User: How does this minibinder sit on its target, a DUF4440 domain-containing protein from Paraurantiacibacter namhicola?

Target: MSGKWLAATLALAPMALTATPAAAQDAAATENTADADAATAPIREAFFARMKEGRTGEALEALFVKAGQSLIKPVALSDLERQFDNAITLYGPLRECHVYQQESAATLLASYRYLCQHDRMITRWHLTFIRLPNGWQGGYIKFDDKFSDVLGKN

Starting binder: MKRREFDTLDELRAFLERLRRSRNPLASLLARLILADLDEWFGPSERSYFSPAFVFARDPAAGPDDSFAILLARQGGRYSVSYDEVDD

Predicted complex (target, then binder):
């Protein structure tokens, strides 16, 4: 039966080559997503809570200021704040946000897509986080008003 | 920050491909993230939208001087990018 144990080692090769069971891949992907979800949830929740209060600058600080130290240049924060304030002017205050898609890769990237209700529009928001040696941080944020594209993907 | 403007999405894509090959690992990562969804976010659309994107430095003690940001927009049929300087 030692040959079967060596074949079991080669069976790991089939996992590496072809027949990695879908359930095993799903479980690993689910575990990676759960870790990222837990680490990023306080950040994501603070961001949208402050956006709902119309505190755009403070919302961006939730993403990009850690322990009183900004992780991006002040001009970049100011430009982002202006863009988000323009969205509030155009569509009205943000009211509700609901995640509709989340995914992660190799425990290094995590992506969250939201639909957000404004008084006059539904917007899409995409927040991406990266894990560096010092922890998870916001890396990528964008928004638009193409909410109808979400329904077209059934 | 530096600014570029382009008349077409293909020109913007070519610029982002150049950033993807940067020696700066944050610029390269951010360019890859943007390129992965570029057609979805900037493809044909009747509506205006903003699509800012950026990536942080890995050493928080160094502060914002060790960071990289890219901000994208489409306005009036033109594409613009504001980005941090790259020493390549």
């Amino acid at each position: 039966m030692s040959g079967k144990w060596l074949a079991a080692t080669l069976a790991l090769a089939p996992m590496a080559l072809t027949a990695t069971p879908a359930a095993a891949q799903d479980a690993a992907a689910t575990e990676n997503t759960a870790d990222a979800d837990a680490a990023t949830a306080p950040i994501r929740e603070a961001f949208f809570a402050r956006m709902k209060e119309g505190r755009t600058g403070e919302a961006l600080e939730a993403l990009f200021v850690k322990a009183g130290q900004s992780l991006i240049k002040p001009v970049a924060l100011s430009d982002l704040e202006r863009q988000f304030d323009n969205a509030i002017t155009l569509y009205g205050p943000l009211r509700e946000c609901h995640v509709y898609q989340q995914e992660s890769a190799a425990t290094l990237l995590a992506s969250y897509r939201y639909l957000c209700q404004h008084d006059r529009m539904i917007t899409r928001w995409h927040l991406t986080f990266i894990r560096l040696p010092n922890g998870w941080q916001g890396g990528y944020i964008k928004f638009d008003d193409k909410f109808s594209d979400v329904l077209g993907k059934n | 920050m530096k600014r570029r403007e382009f008349d077409t999405l293909d020109e913007l894509r070519a610029f982002l491909e150049r950033l993807r090959r940067s020696r700066n690992p944050l610029a390269s990562l951010l360019a890859r993230l943007i390129l992965a969804d570029l057609d979805e976010w900037f493809g044909p659309s009747e509506r205006s939208y903003f699509s800012p994107a950026f990536v942080f430095a890995r050493d928080p003690a160094a502060g914002p001087d060790d960071s990289f940001a890219i901000l994208l927009a489409r306005q009036g049929g033109r594409y613009s990018v504001s980005y941090d300087e790259v020493d390549d």

Advisor: All structures and outcomes here are computed, not measured. Binder strand 2 lays P52 against target L80, F84 and F143, and F54 against target F64 and I72. From strand 3, binder L71 meets target D79 and L80.

User: What do the binder replacements R47A+L71E+L72E do?

Advisor: The design ranks worse. Loop R47 originally contacts target D145, while strand residue L72 grazes target Q83. No reliable pose emerges, but replacing binder L71 with an acid beside target D79 may be unfavorable.

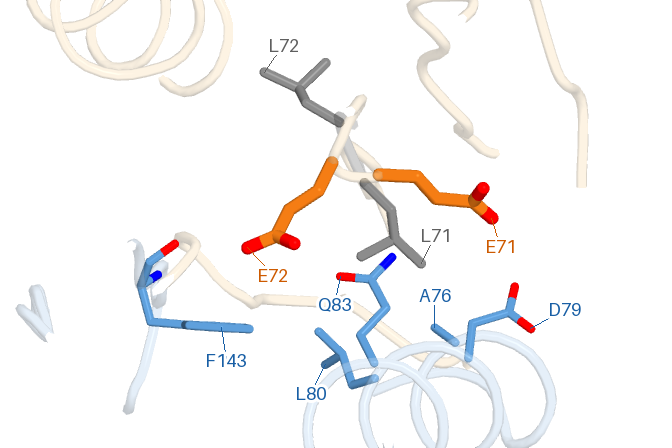
L71E+L72E overlaid on the earlier pose near target D79, L80 and Q83, with old side chains gray, new ones orange and target residues blue. These views use one predicted model apiece and draw its polar contacts as dashes; some don't hold up in repeat predictions, and the text doesn't count them.

User: And A73V+Q75R?

Advisor: This is predicted to bind far better and becomes the best design so far. Neither strand 3 position previously holds a contact. The pose shifts, and the larger V73 reaches target Q83 while R75 stays free. Added packing may help, though neither replacement is tested alone.

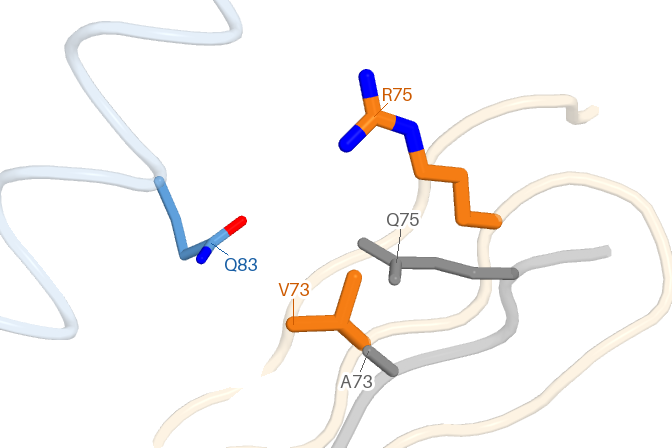
A73V+Q75R with target Q83.

User: Building on that, M1I+P60N+P64D?

Advisor: It ranks far worse. Among these loop residues, I1 keeps target V75 but loses A76, N60 only brushes target L132, and D64 gives up proline's packing on target I72 and K73. Reduced nonpolar contact is a plausible cause.

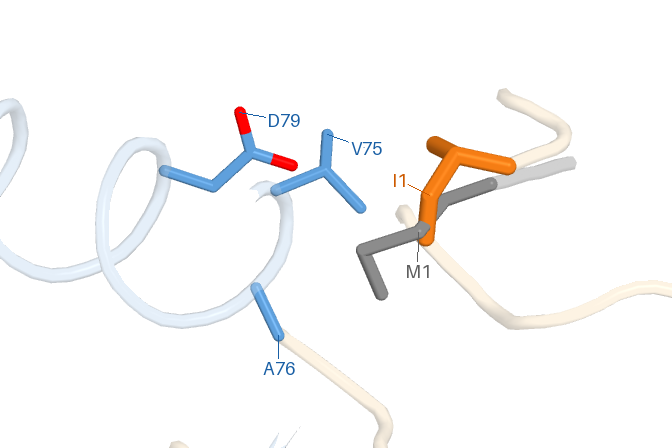
M1I with target V75, A76 and D79.

User: What about F50H+P52L+P60W?

Advisor: It ranks better, and all three carry forward. L52 adds target L80 and F84 to proline's contacts, plausibly filling that hydrophobic patch more fully. Loop H50 packs less widely than phenylalanine but gains backbone hydrogen bonds to target D145. W60 stays on target L132.

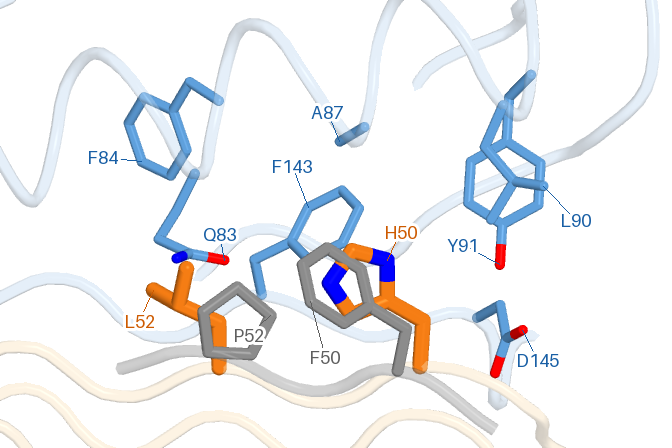
F50H+P52L with target F84, A87, F143 and D145.

User: F54Y?

Advisor: Predicted binding is far worse. Tyrosine keeps phenylalanine's contacts with target F64, I72, A76 and L80, and adds packing on I141. Its hydroxyl may be costly to bury among these nonpolar groups.

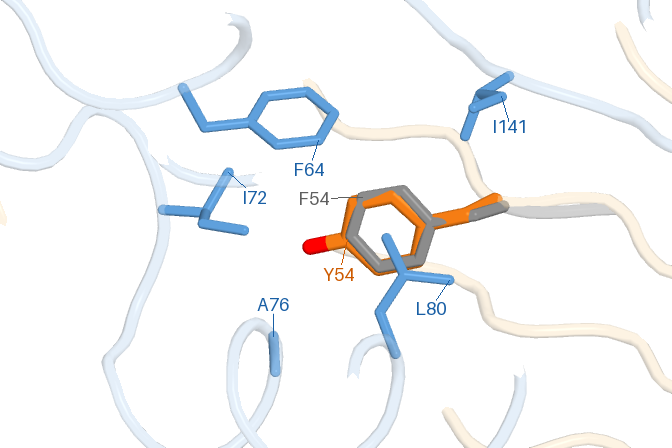
F54Y with target F64, I72, A76, L80 and I141.

User: How does G43N+F54M+R58E fare?

Advisor: It ranks far worse. M54 loses the ring's packing on target F64, I72 and A76, a possible cause. Strand residue E58 gains packing on target L71, while loop position 43 still only skims target K146.

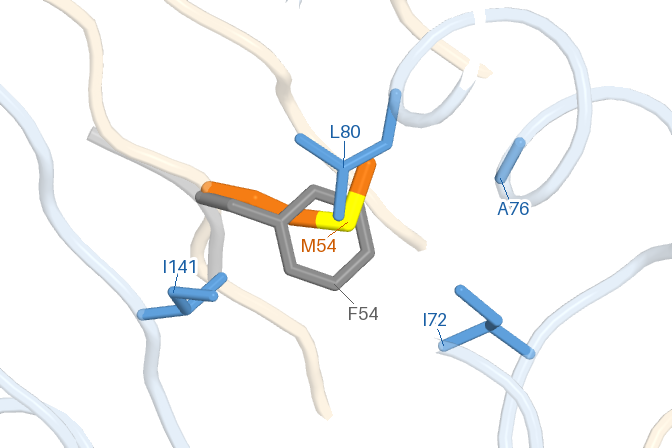
F54M with target I72, A76, L80 and I141, the old binder overlaid on the new pose.

User: And D37S+R47K+S67E?

Advisor: This is predicted to bind worse. Loop E67 gains a salt bridge to target K73, but helix residue S37 loses one to target K142, and K47 loses arginine's faint contacts. The gain apparently fails to cover the losses.

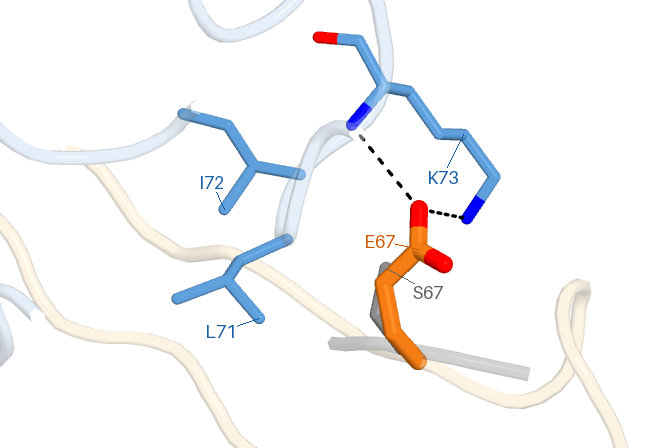
S67E with target L71, I72 and K73.

User: S48G?

Advisor: The ranking is about unchanged, so serine stays. Glycine loses this loop's side-chain hydrogen bond to target D145 and packing on K146. A new salt bridge from binder R47 to target D149 may compensate.

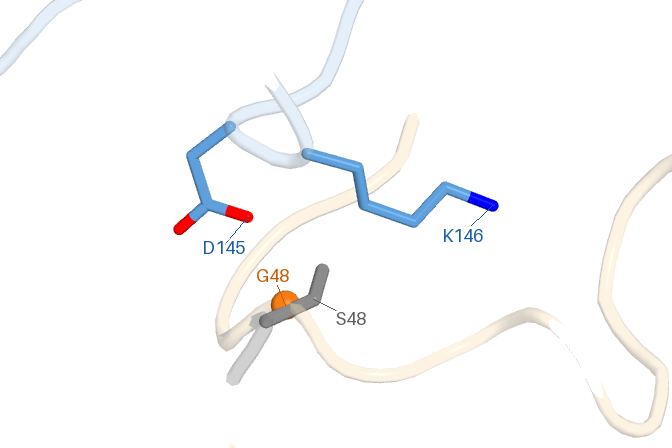
S48G with target D145 and K146.

User: What about F54M alone?

Advisor: It ranks worse. Methionine keeps the backbone pairing with target I141 but loses F64 and I72, suggesting that a flexible chain fills this pocket less well than a ring.

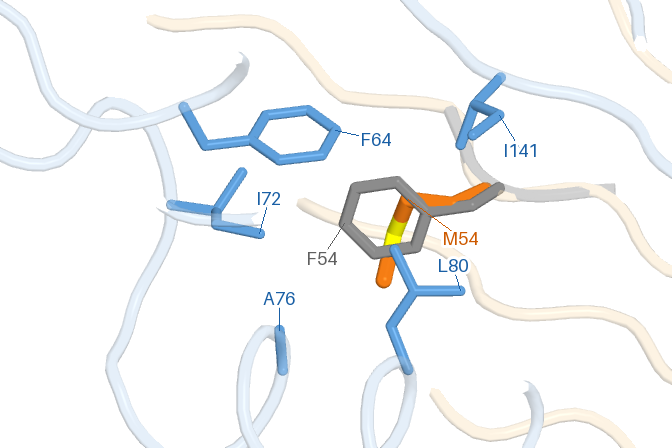
F54M with target F64, I72, A76, L80 and I141.

User: E40K+F42L+L52A?

Advisor: The design is predicted to bind worse. A52 loses target L80, Q83 and F84, probably leaving a gap. In helix 2, position 40 moves its backbone hydrogen bond from target K146 to K142, and position 42 loses a glancing contact.

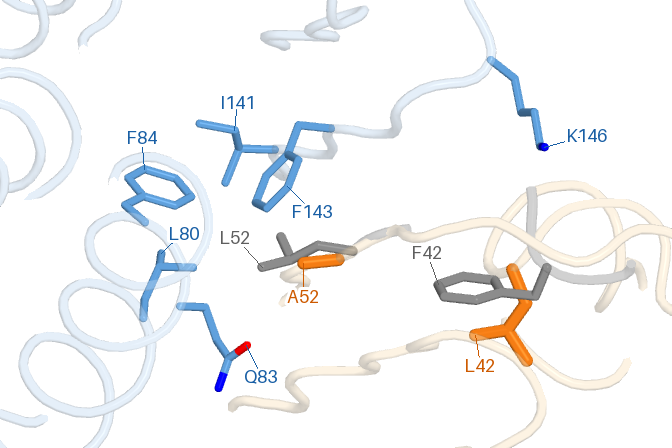
L52A+F42L with target L80, Q83, F84, F143 and K146.

User: And M1F+D65N+L71F?

Advisor: It ranks far worse. F1 keeps methionine's contacts, and loop N65 no longer brushes target K73. F71 adds target Q83, but binder L52 loses target L80, so the larger ring may crowd the interface.

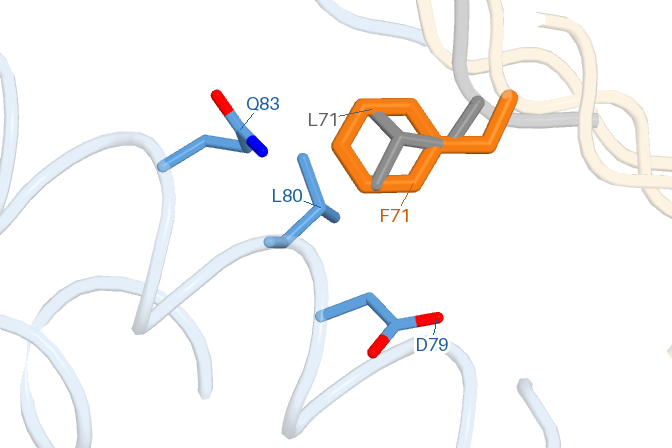
L71F with target D79, L80 and Q83.

User: Y49L?

Advisor: Predicted binding is much the same, and tyrosine stays. Leucine loses packing on target L90 but keeps the backbone hydrogen bond to D145, suggesting this loop's ring is dispensable.

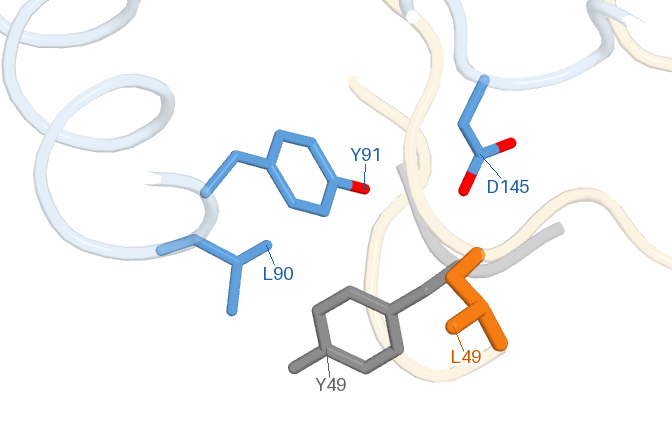
Y49L with target L90, Y91 and D145.

User: What does S51D do?

Advisor: It ranks better and becomes the best design so far. Loop S51 only grazes the target, while D51 sits near the like-charged target D145, which does not itself explain a gain.

However, the pose shifts and strand 2 slides along the target. Binder L52 moves toward target L90 and Y91, F54 now pairs with target F143, and F56 with target I141. Binder E40 also gains a salt bridge to target R113. The benefit probably comes from this rearrangement.

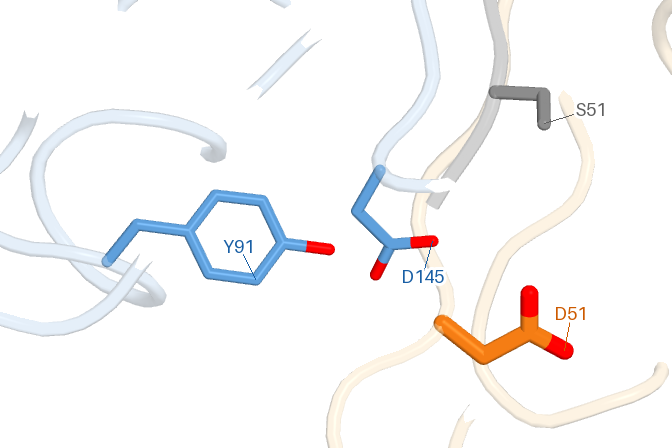
S51D with target Y91 and D145, the old binder overlaid on the new pose.

User: From there, A53M+R58P+W60P?

Advisor: It is predicted to bind far worse. The pose shifts, M53 leaves target D144, and P60 loses target I130 and G139. P58 forfeits arginine's packing and its hydrogen bonds to target Q137 and G138. Proline may also distort the strand.

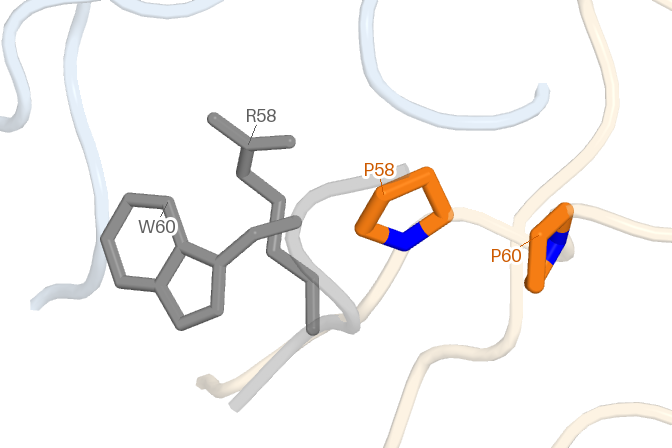
R58P+W60P, the old binder overlaid on the new pose.

User: W41Q+V55Q+W60M?

Advisor: This ranks far worse. Beforehand, helix residue W41 lies across target R124, H126 and K142 through D144, V55 meets target K142, and W60 covers target I130. The new pose is uncertain, so lost packing is only a possible explanation.

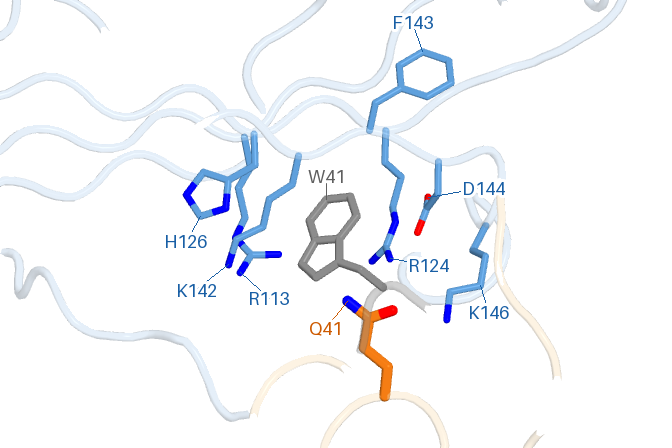
W41Q overlaid on the earlier pose near target R124, H126, K142 and F143.

User: And W41R alone?

Advisor: The design ranks far worse. Tryptophan's broad contact shrinks to a light touch on target K142. Arginine lacks the large ring and may be repelled by target R124 and K142.

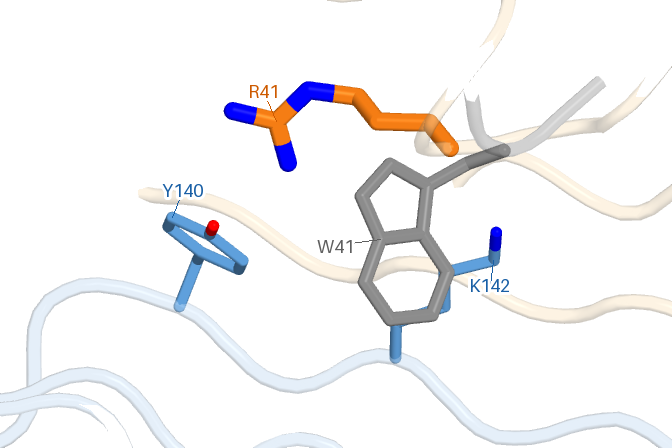
W41R with target Y140 and K142, the old binder overlaid on the new pose.

User: S45P+F56N+A57L?

Advisor: It is predicted to bind worse. The pose shifts, loop P45 loses target K146, and L57 loses target Y140. Polar N56 keeps target I72 but loses F64, L80 and the backbone pairing with I141, probably loosening the strand.

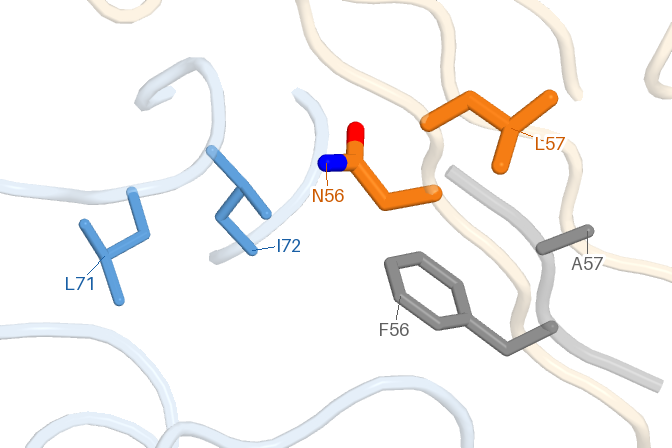
F56N+A57L with target L71 and I72, the old binder overlaid on the new pose.

User: Which design is best overall?

Advisor: The one carrying F50H+S51D+P52L+P60W+A73V+Q75R. It ranks far better than the start and has a confidently predicted interface.

Final binder: MKRREFDTLDELRAFLERLRRSRNPLASLLARLILADLDEWFGPSERSYHDLAFVFARDWAAGPDDSFAILLVRRGGRYSVSYDEVDD

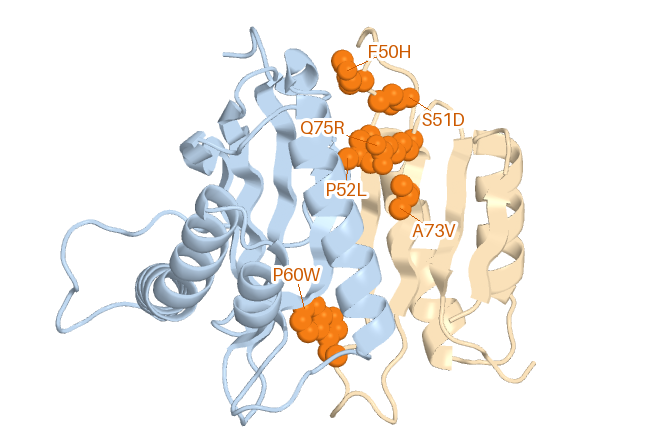
The final complex, with the target pale blue, the binder pale orange and replaced side chains as orange spheres.

User: What does this target want from a binder?

Advisor: The predictions favor a strand that pairs with the backbone of target I141 and F143 while presenting hydrophobic side chains to the neighboring helices. Binder L52, F54 and F56 do that packing, supported by L71 and V73. Binder W41 supplies a broad aromatic face, R58 a long side chain that both packs and hydrogen-bonds, and W60 a ring against target I130.

Acids at binder positions 37, 40 and 84 meet target K142, R113 and K73, and binder D51 appears to favor the shifted strand alignment.

The predictions disfavor arginine at binder position 41 and, in the earlier alignment, tyrosine or methionine at 54, whereas 48 and 49 tolerate the replacements tried. Less certainly, since they occur in combinations, they argue against shrinking binder L52, making F56 polar, putting proline at 58, or placing an acid or bulky ring at 71.